Q: What is the target, and where does the binder sit?

A: It is TsaE from Abyssicoccus albus, a protein of tRNA threonylcarbamoyladenosine biosynthesis. The binder, a nanobody, sits where loops, strands and a helical stretch meet. All structures and binding effects here are predictions, not measurements.

Q: The target sequence is: MILSRICTIDEVDQVIKDFLPYIKEGTLIQLTGDLGSGKTYFVQRLAKFLNINGPIKSPTFTIVKSYPFKLNDFQGVLHHMDAYRLEDSDDFALFEDVFNNENGISIVEWPIFVKDEIDQSSLSTIHVKINYTDDMDERQYIIE

The starting nanobody, numbered sequentially, is: EVQLVESGGGLVQAGGSLRLSCVASGIILINRGLAWYRQPPGNERDWVATIALDRTKYADSVKGRFTVSRDNAKNTLYLQMNSLEPEDTATYYCWDFLDNIWGQGTLVTVSS

Folding the sequences together gives this model.
């Protein structure tokens, strides 16, 4: 367990600031949460801390979207994957960079569909879970 | 507390069919990534099938013979197994990805 915190949307940046020291070269983040829970917003805020310019959207159609970044001496590529629409017939060679990203950061939504690839990867894995609470203005972040 | 309870295992002749059930309590399955795994006697646990929302995925060894499905009203995950072979003999487990929770397993024995 890295952290568990209930926060409002305005407090997500602090969650990310507290989380950043655990993100190193070759980190793969498994990102889970119900539809509308704030997964894309989390990625957008994390990308801002990595000095990535421009809008970040879930890559539901393209499966993967990649963003070069530079943060001081840490530079590489952020691979953002949404595995929900990944089909059995898809050529996984096209997506191998997500699981071999030793110099950057990978984020995978719907990671259950690529569990084998994650398990076989040498990347350090972190799981970010975003849950609804009883308060519609709050979310629970569990990072482990 | 999340619990997953498998049932429906038993002894079946090769070529037969069997339906396994996994009843969940403490969660609603509709938004969960769920999977079936199996552990043949004396072997490691192997992935069988995955379901999340409307998407399913199957191991090559069971594709076309097994069907994973979910009944949201009963909060139950199913595995329909057709054209069973002796190699399908295993303890079958359901698994919840989000909370990393396994059921207790149900034994399927396929006789030749």
């Amino acid at each position: 367990m890295i952290l568990s915190r209930i926060c409002t949307i305005d407090e997500v940046d602090q969650v990310i600031k507290d989380f950043l020291p655990y993100i190193k070269e070759g980190t793969l983040i498994q990102l889970t949460g119900d539809l509308g829970s704030g997964k894309t917003y989390f990625v957008q805020r994390l990308a801002k801390f990595l000095n990535i310019n421009g809008p970040i959207k879930s890559p539901t159609f393209t499966i993967v979207k990649s963003y070069p970044f530079k943060l001081n001496d840490f530079q590489g590529v952020l691979h953002h994957m949404d595995a929900y629409r990944l089909e059995d017939s898809d050529d996984f060679a096209l997506f191998e960079d997500v699981f071999n990203n030793e110099n950057g950061i990978s984020i995978v939504e719907w990671p259950i569909f690529v569990k084998d690839e994650i398990d076989q990867s040498s990347l350090s894995t972190i799981h970010v879970k975003i849950n609804y609470t009883d308060d519609m203005d709050e979310r629970q972040y569990i990072i482990e | 507390e999340v619990q997953l309870v498998e049932s429906g295992g038993g002894l079946v002749q090769a070529g037969g069919s069997l339906r396994l059930s996994c009843v969940a309590s403490g969660i609603i399955l509709i938004n969960r990534g769920l999977a079936w795994y199996r552990q043949p006697p004396g072997n490691e646990r192997d992935w069988v099938a995955t379901i999340a929302l409307d998407r399913t995925k199957y191991a090559d060894s069971v594709k076309g013979r097994f069907t994973v499905s979910r009944d949201n009203a009963k909060n139950t995950l199913y595995l329909q197994m057709n054209s069973l072979e002796p190699e399908d003999t295993a303890t079958y487990y359901c698994w919840d990805f989000l909370d990393n929770i396994w059921g207790q397993g149900t034994l399927v024995t396929v006789s030749s």

What happens with alanine in place of Phe97, a CDR3 residue resting on target Thr32, Pro111, Ile112 and His127?

A: The modelled interaction gets weaker, and no reliable binding arrangement emerges. A methyl group probably cannot fill the space the ring occupies.

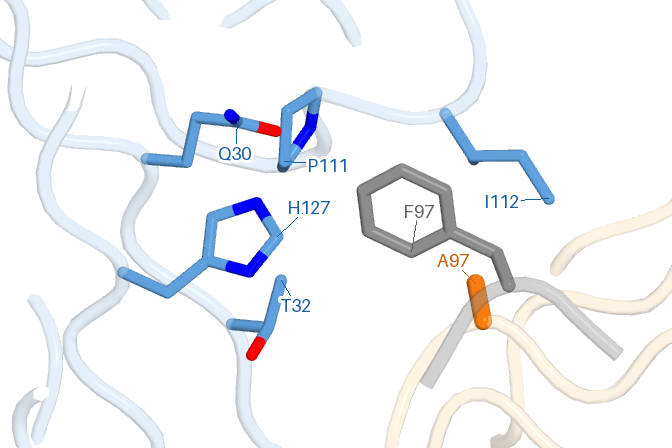
Alanine in place of Phe97 near target Pro111, Ile112 and His127, with old side chains gray, new ones orange and target residues blue. Only one of the repeated predictions is pictured each time, with dashes for its possible hydrogen bonds; a bond that most other predictions lack is treated as absent in the text.

Q: And phenylalanine in place of Lys57? This CDR2 lysine lies against target Phe113 and hydrogen-bonds to its backbone.

A: The predicted loss is large, with the nanobody's position uncertain. The likely cost is the amine, whose hydrogen bond a phenyl ring cannot supply.

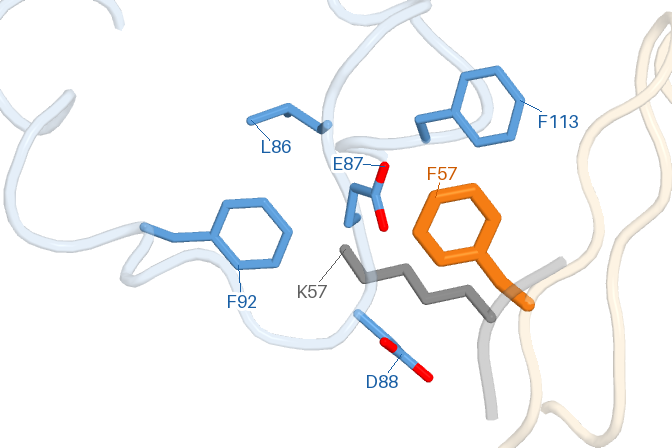
Phenylalanine in place of Lys57, near target Asp88 and Phe113.

Q: What about aspartate in place of Gly33, with valine in place of Arg55? The CDR1 glycine grazes target Ile112. The CDR2 arginine contacts target Tyr84 and Phe113 and hydrogen-bonds to the backbones of Tyr84 and Leu86.

A: The modelled interaction gets much weaker, leaving no dependable complex. Valine cannot make arginine's side-chain bonds, and aspartate puts charge near a hydrophobic residue; either could be responsible.

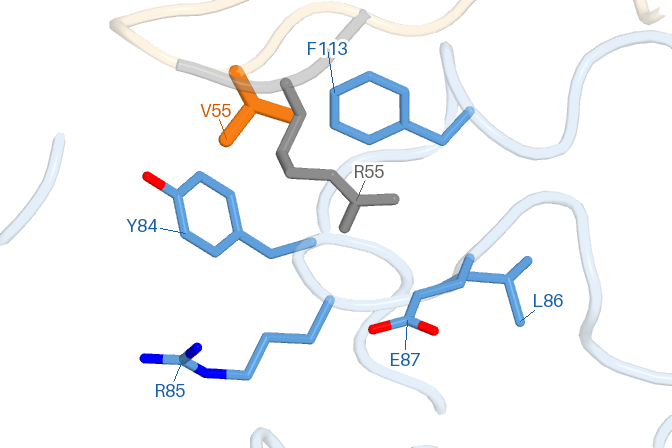
Valine in place of Arg55, near target Tyr84, Leu86 and Phe113.

Q: Suppose we have glutamate in place of Asp54 and tryptophan in place of Leu98. Asp54 makes a backbone hydrogen bond with target Tyr84; Leu98 makes one with target Lys129 and leans on it.

A: That brings a predicted gain, and this mutant becomes the working design. Glu54 keeps its bond, while Trp98 lies across target Thr32, Gly33 and Asp34. The added coverage may help, though neither substitution is tested alone.

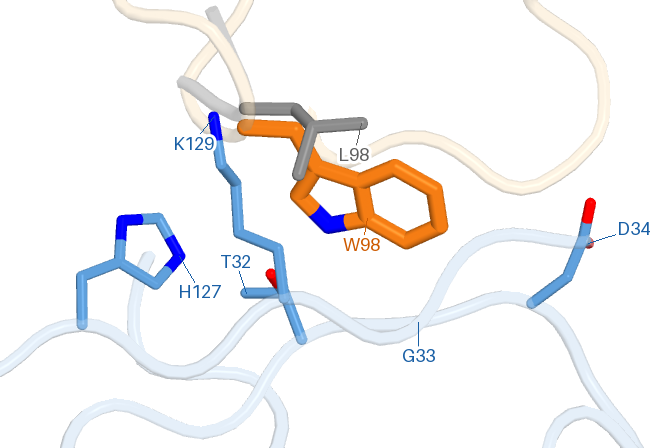
Tryptophan in place of Leu98, near target Thr32, Gly33, Asp34 and Lys129.

Q: How does lysine in place of Asn31 fare? In the working design, this CDR1 asparagine touches and hydrogen-bonds to target Asp34.

A: The modelled interaction gets weaker. Lys31 still touches Asp34, but forms neither the hydrogen bond nor a salt bridge. Opposite charges probably help little without suitable geometry.

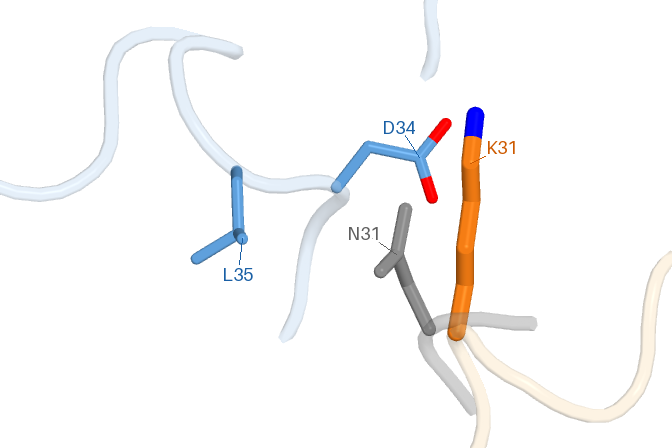
Lysine in place of Asn31, near target Asp34 and Leu35.

Q: And valine in place of Arg32, a CDR1 residue with no lasting target contact?

A: The modelled interaction gets stronger, so the working design takes on Val32. It nestles against target Thr32, Gly33, Asp34 and Trp110, suggesting that a compact nonpolar side chain fits better.

Elsewhere, Arg55 gains a salt bridge with target Glu87. Trp98 gains a backbone bond to target Lys129 but leaves Gly33 and Asp34. Asn31 loses its hydrogen bond, and binder Asp60 comes near the like-charged target Asp88.

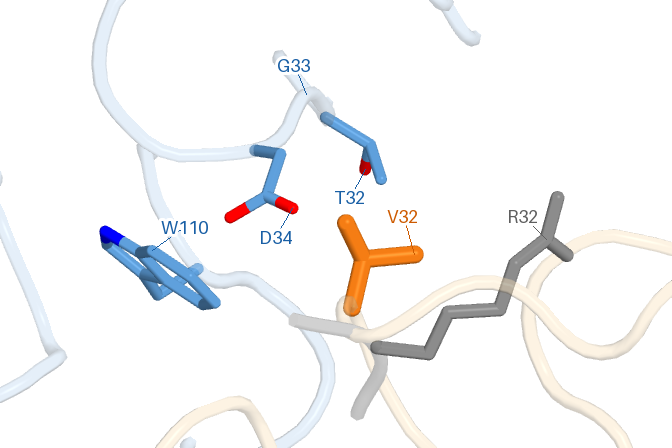
Valine in place of Arg32, near target Thr32, Gly33, Asp34 and Trp110.

Q: What of tryptophan in place of Asn31, Ala52 and Arg55, plus serine in place of Leu34? Asn31 now only skims target Asp34 and Trp110, and Leu34 skims Ile112. Ala52 sits against target Trp110 and Phe113, and Arg55 has its bonds to target Tyr84, Leu86 and Glu87.

A: A large predicted loss follows, with no trustworthy placement. Three bulky rings may crowd the interface, and arginine's bonding group is gone.

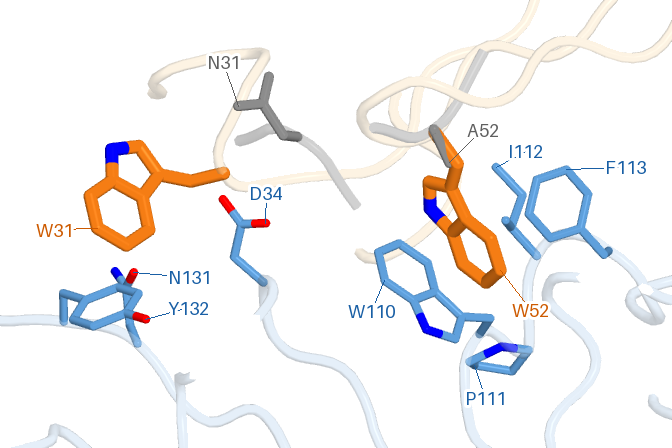
Tryptophan in place of Asn31 and Ala52, overlaid on the working design's pose near target Asp34, Trp110 and Phe113.

Q: Consider tyrosine in place of Gly33, with phenylalanine in place of Leu53. The glycine borders target Ile112, while Leu53, in CDR2, fits against target Leu35, Tyr84 and Trp110.

A: The modelled interaction gets far weaker, and the binding arrangement is unresolved. Position 33 may lack room for a ring, but the two effects cannot be separated.

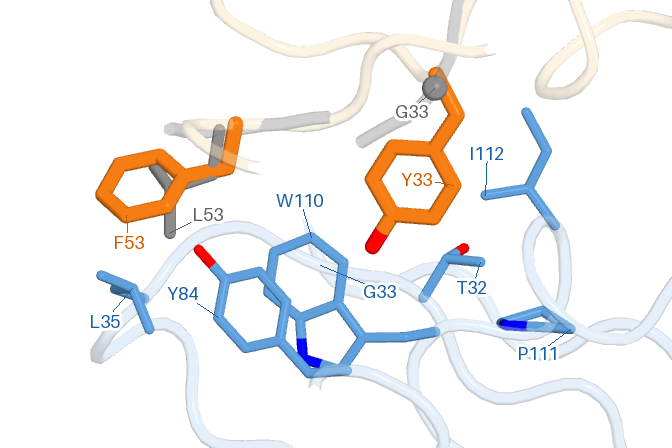
Phenylalanine in place of Leu53 and tyrosine in place of Gly33, near target Tyr84, Trp110 and Ile112.

Q: At those same positions, what about threonine in place of Gly33 and histidine in place of Leu53?

A: The predicted loss is again large, without a credible complex. Replacing glycine is the shared feature, hinting that its small size or flexibility matters, although histidine may also suit its hydrophobic neighbors poorly.

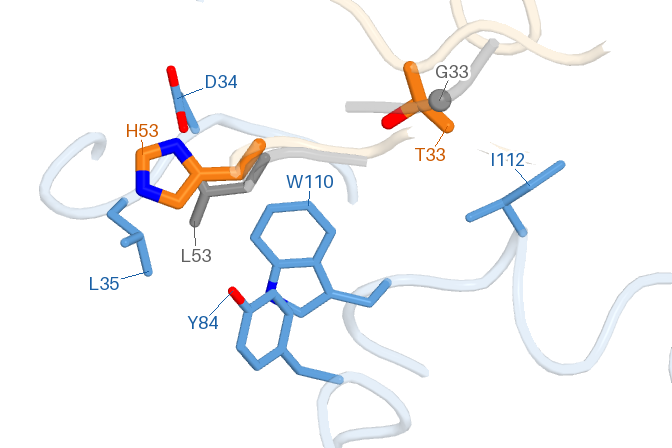
Histidine in place of Leu53 and threonine in place of Gly33, near target Leu35, Trp110 and Ile112.

Q: What does methionine in place of Leu34 do alone, given leucine's light contact with target Ile112?

A: The modelled interaction is essentially unchanged, and the working design keeps leucine. Methionine brushes Ile112 just as lightly, as might be expected of a similar hydrophobic residue. Arg55 loses a backbone bond to target Tyr84, at no evident cost.

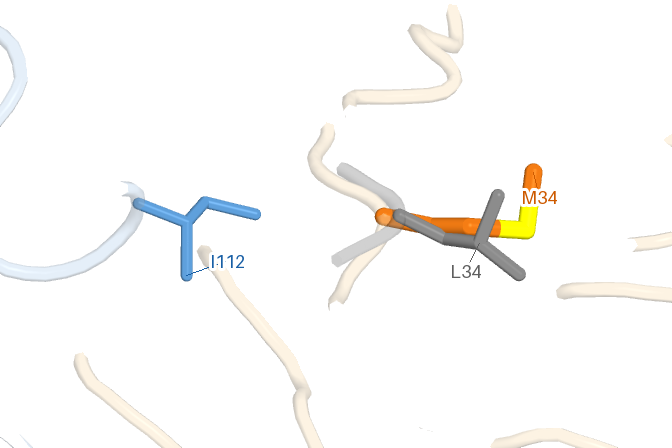
Methionine in place of Leu34, near target Ile112.

Q: Take isoleucine in place of Leu34, proline in place of Arg55, tryptophan in place of Phe97 and phenylalanine in place of Trp98. The first three have the contacts described; Trp98 covers target Thr32 and Lys129 through Asn131.

A: This mutant shows a large predicted loss and cannot be positioned reliably. Proline removes arginine's side-chain bonds and constrains the backbone, a plausible cause among several.

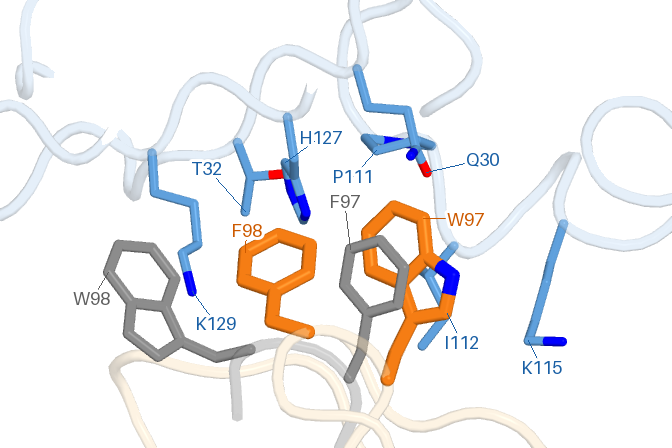
Phenylalanine in place of Trp98 and tryptophan in place of Phe97, overlaid on the working design's pose near target Thr32, Ile112 and Lys129.

Q: How about proline in place of Val32, leucine in place of Gly33, glutamine in place of Glu54 and glycine in place of Arg55? The first pair lies by target Trp110 and Ile112 respectively; the second bonds to target Tyr84.

A: The modelled interaction weakens sharply, and no convincing arrangement appears. Reshaping CDR1 and removing the arginine could each contribute.

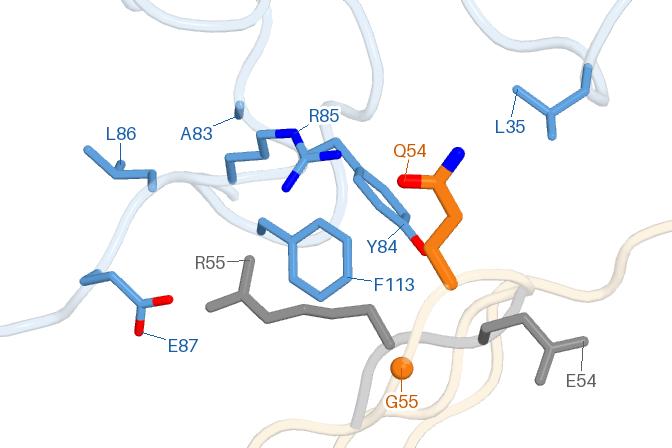
Glycine in place of Arg55 and glutamine in place of Glu54, overlaid on the working design's pose near target Tyr84, Leu86 and Glu87.

Q: And arginine in place of Val32, glycine in place of Leu53, tyrosine in place of Phe97 and phenylalanine in place of Trp98? Val32 and Leu53 both touch target Trp110, while Phe97 and Trp98 both touch target Thr32.

A: The predicted loss is large. Arg32 finds no stable partner, Gly53 hardly reaches target Tyr84 and Trp110, and Arg55 loses its salt bridge and a backbone bond. Tyr97 adds a hydrogen bond to target Gln30, and Phe98 retains most contacts, so lost packing at 32 and 53 seems the likelier cause.

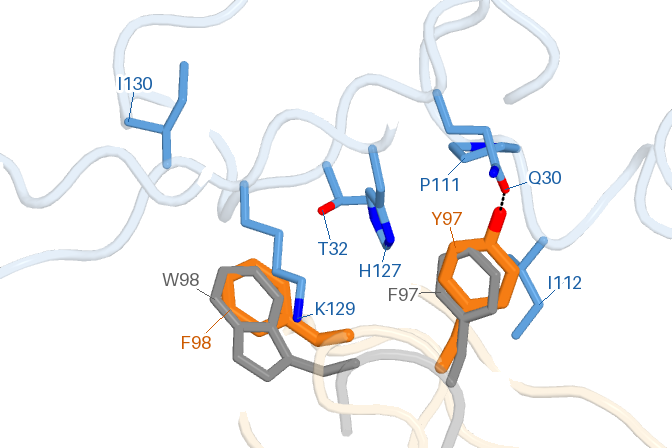
Tyrosine in place of Phe97 and phenylalanine in place of Trp98, near target Gln30, Thr32 and Lys129.

Q: What follows from serine in place of Ile30, methionine in place of Leu34, proline in place of Leu53 and leucine in place of Arg55? The CDR1 pair grazes target Asn131 and Ile112 respectively; the CDR2 pair presses on target Tyr84.

A: The modelled interaction gets much weaker, with the complex left uncertain. Met34 alone is neutral, so suspicion falls mainly on the disrupted CDR2 contacts.

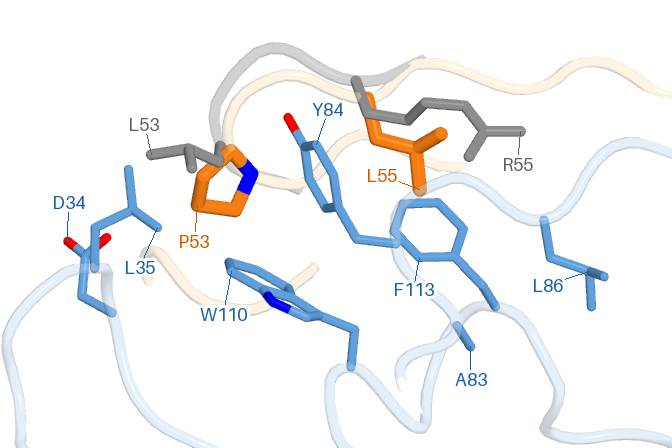
Leucine in place of Arg55 and proline in place of Leu53, overlaid on the working design's pose near target Tyr84, Trp110 and Phe113.

Q: Consider valine in place of Thr50, serine in place of Lys57, and tyrosine in place of Ala52 and Trp95. The three CDR2 residues contact target Phe113, with Lys57 now also salt-bridging target Asp88. Trp95, in CDR3, rests on target Ile112 and Lys115.

A: There is a large predicted loss and no well-defined placement. Tyr52 may be too bulky and serine cannot make the salt bridge, but no single cause is isolated.

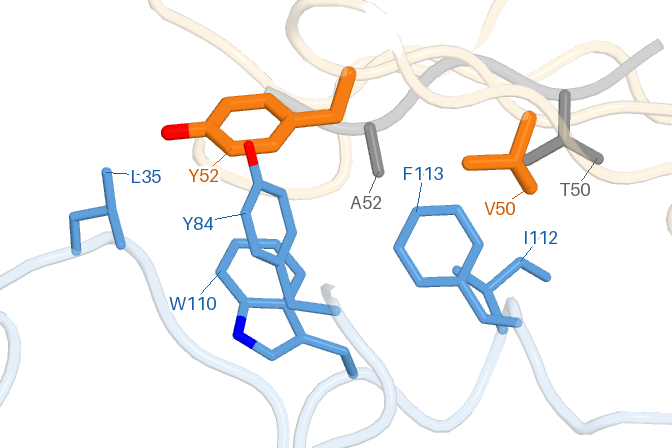
Tyrosine in place of Ala52 and valine in place of Thr50, near target Trp110, Ile112 and Phe113.

Q: What about methionine in place of Leu34, tyrosine in place of Leu53, asparagine in place of Trp98 and glutamate in place of Asp99? Leu34 skims target Ile112, Leu53 meets target Leu35, Tyr84 and Trp110, Trp98 lies along target Lys129, and Asp99 has no consistent contact.

A: The modelled interaction gets stronger, and all four enter the working design. Met34 and Tyr53 keep their predecessors' partners. Asn98 retains the backbone bond to target Lys129 and adds hydrogen bonds to target Thr32 and His127, while the longer Glu99 forms a salt bridge with Lys129. Lys57 also bonds to the backbone of target Leu86, and Asp60 is no longer close to target Asp88. Better polar pairing may explain the gain, but the credit cannot be divided.

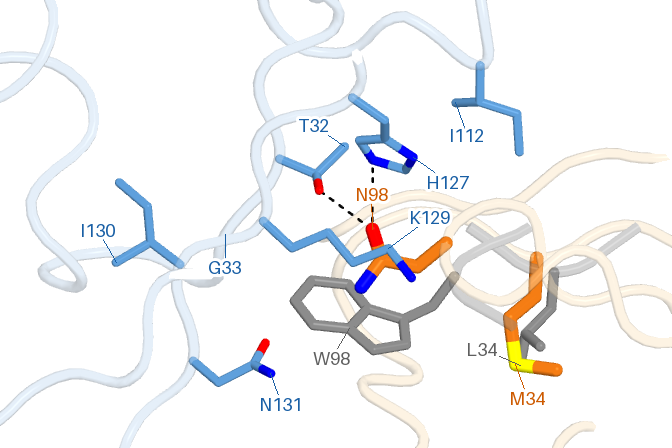
Asparagine in place of Trp98 and methionine in place of Leu34, near target Thr32, Ile112, His127 and Lys129.

Q: Which design is best overall?

A: That mutant, with a confidently modelled interface and a large predicted gain over the start. Its sequence is: EVQLVESGGGLVQAGGSLRLSCVASGIILINVGMAWYRQPPGNERDWVATIAYERTKYADSVKGRFTVSRDNAKNTLYLQMNSLEPEDTATYYCWDFNENIWGQGTLVTVSS

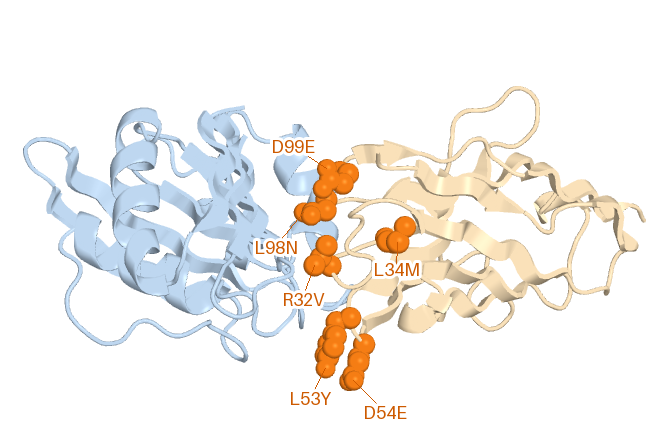
The final complex, with the target pale blue, the binder pale orange and side chains differing from the start as orange spheres.

Q: What does this target want from a binder?

A: The predictions favor hydrophobic packing flanked by matched polar groups. Phe97 and Trp95 supply large rings around target Ile112, Thr50 and Ala52 are small neighbors of target Phe113, and leucine or tyrosine at 53 covers target Leu35, Tyr84 and Trp110. Compact valine is preferred to arginine at 32.

On one flank, long, positive Arg55 and Lys57 reach the target's backbone and its acidic Glu87 and Asp88. On the other, Asn98 and Glu99 pair with target Thr32, His127 and Lys129, while Asn31 hydrogen-bonds to target Asp34.

The predictions argue against alanine at 97, phenylalanine at 57 and lysine at 31. Replacing binder Gly33 or Arg55, or enlarging Ala52, also looks risky, although those substitutions appear only in combination with others.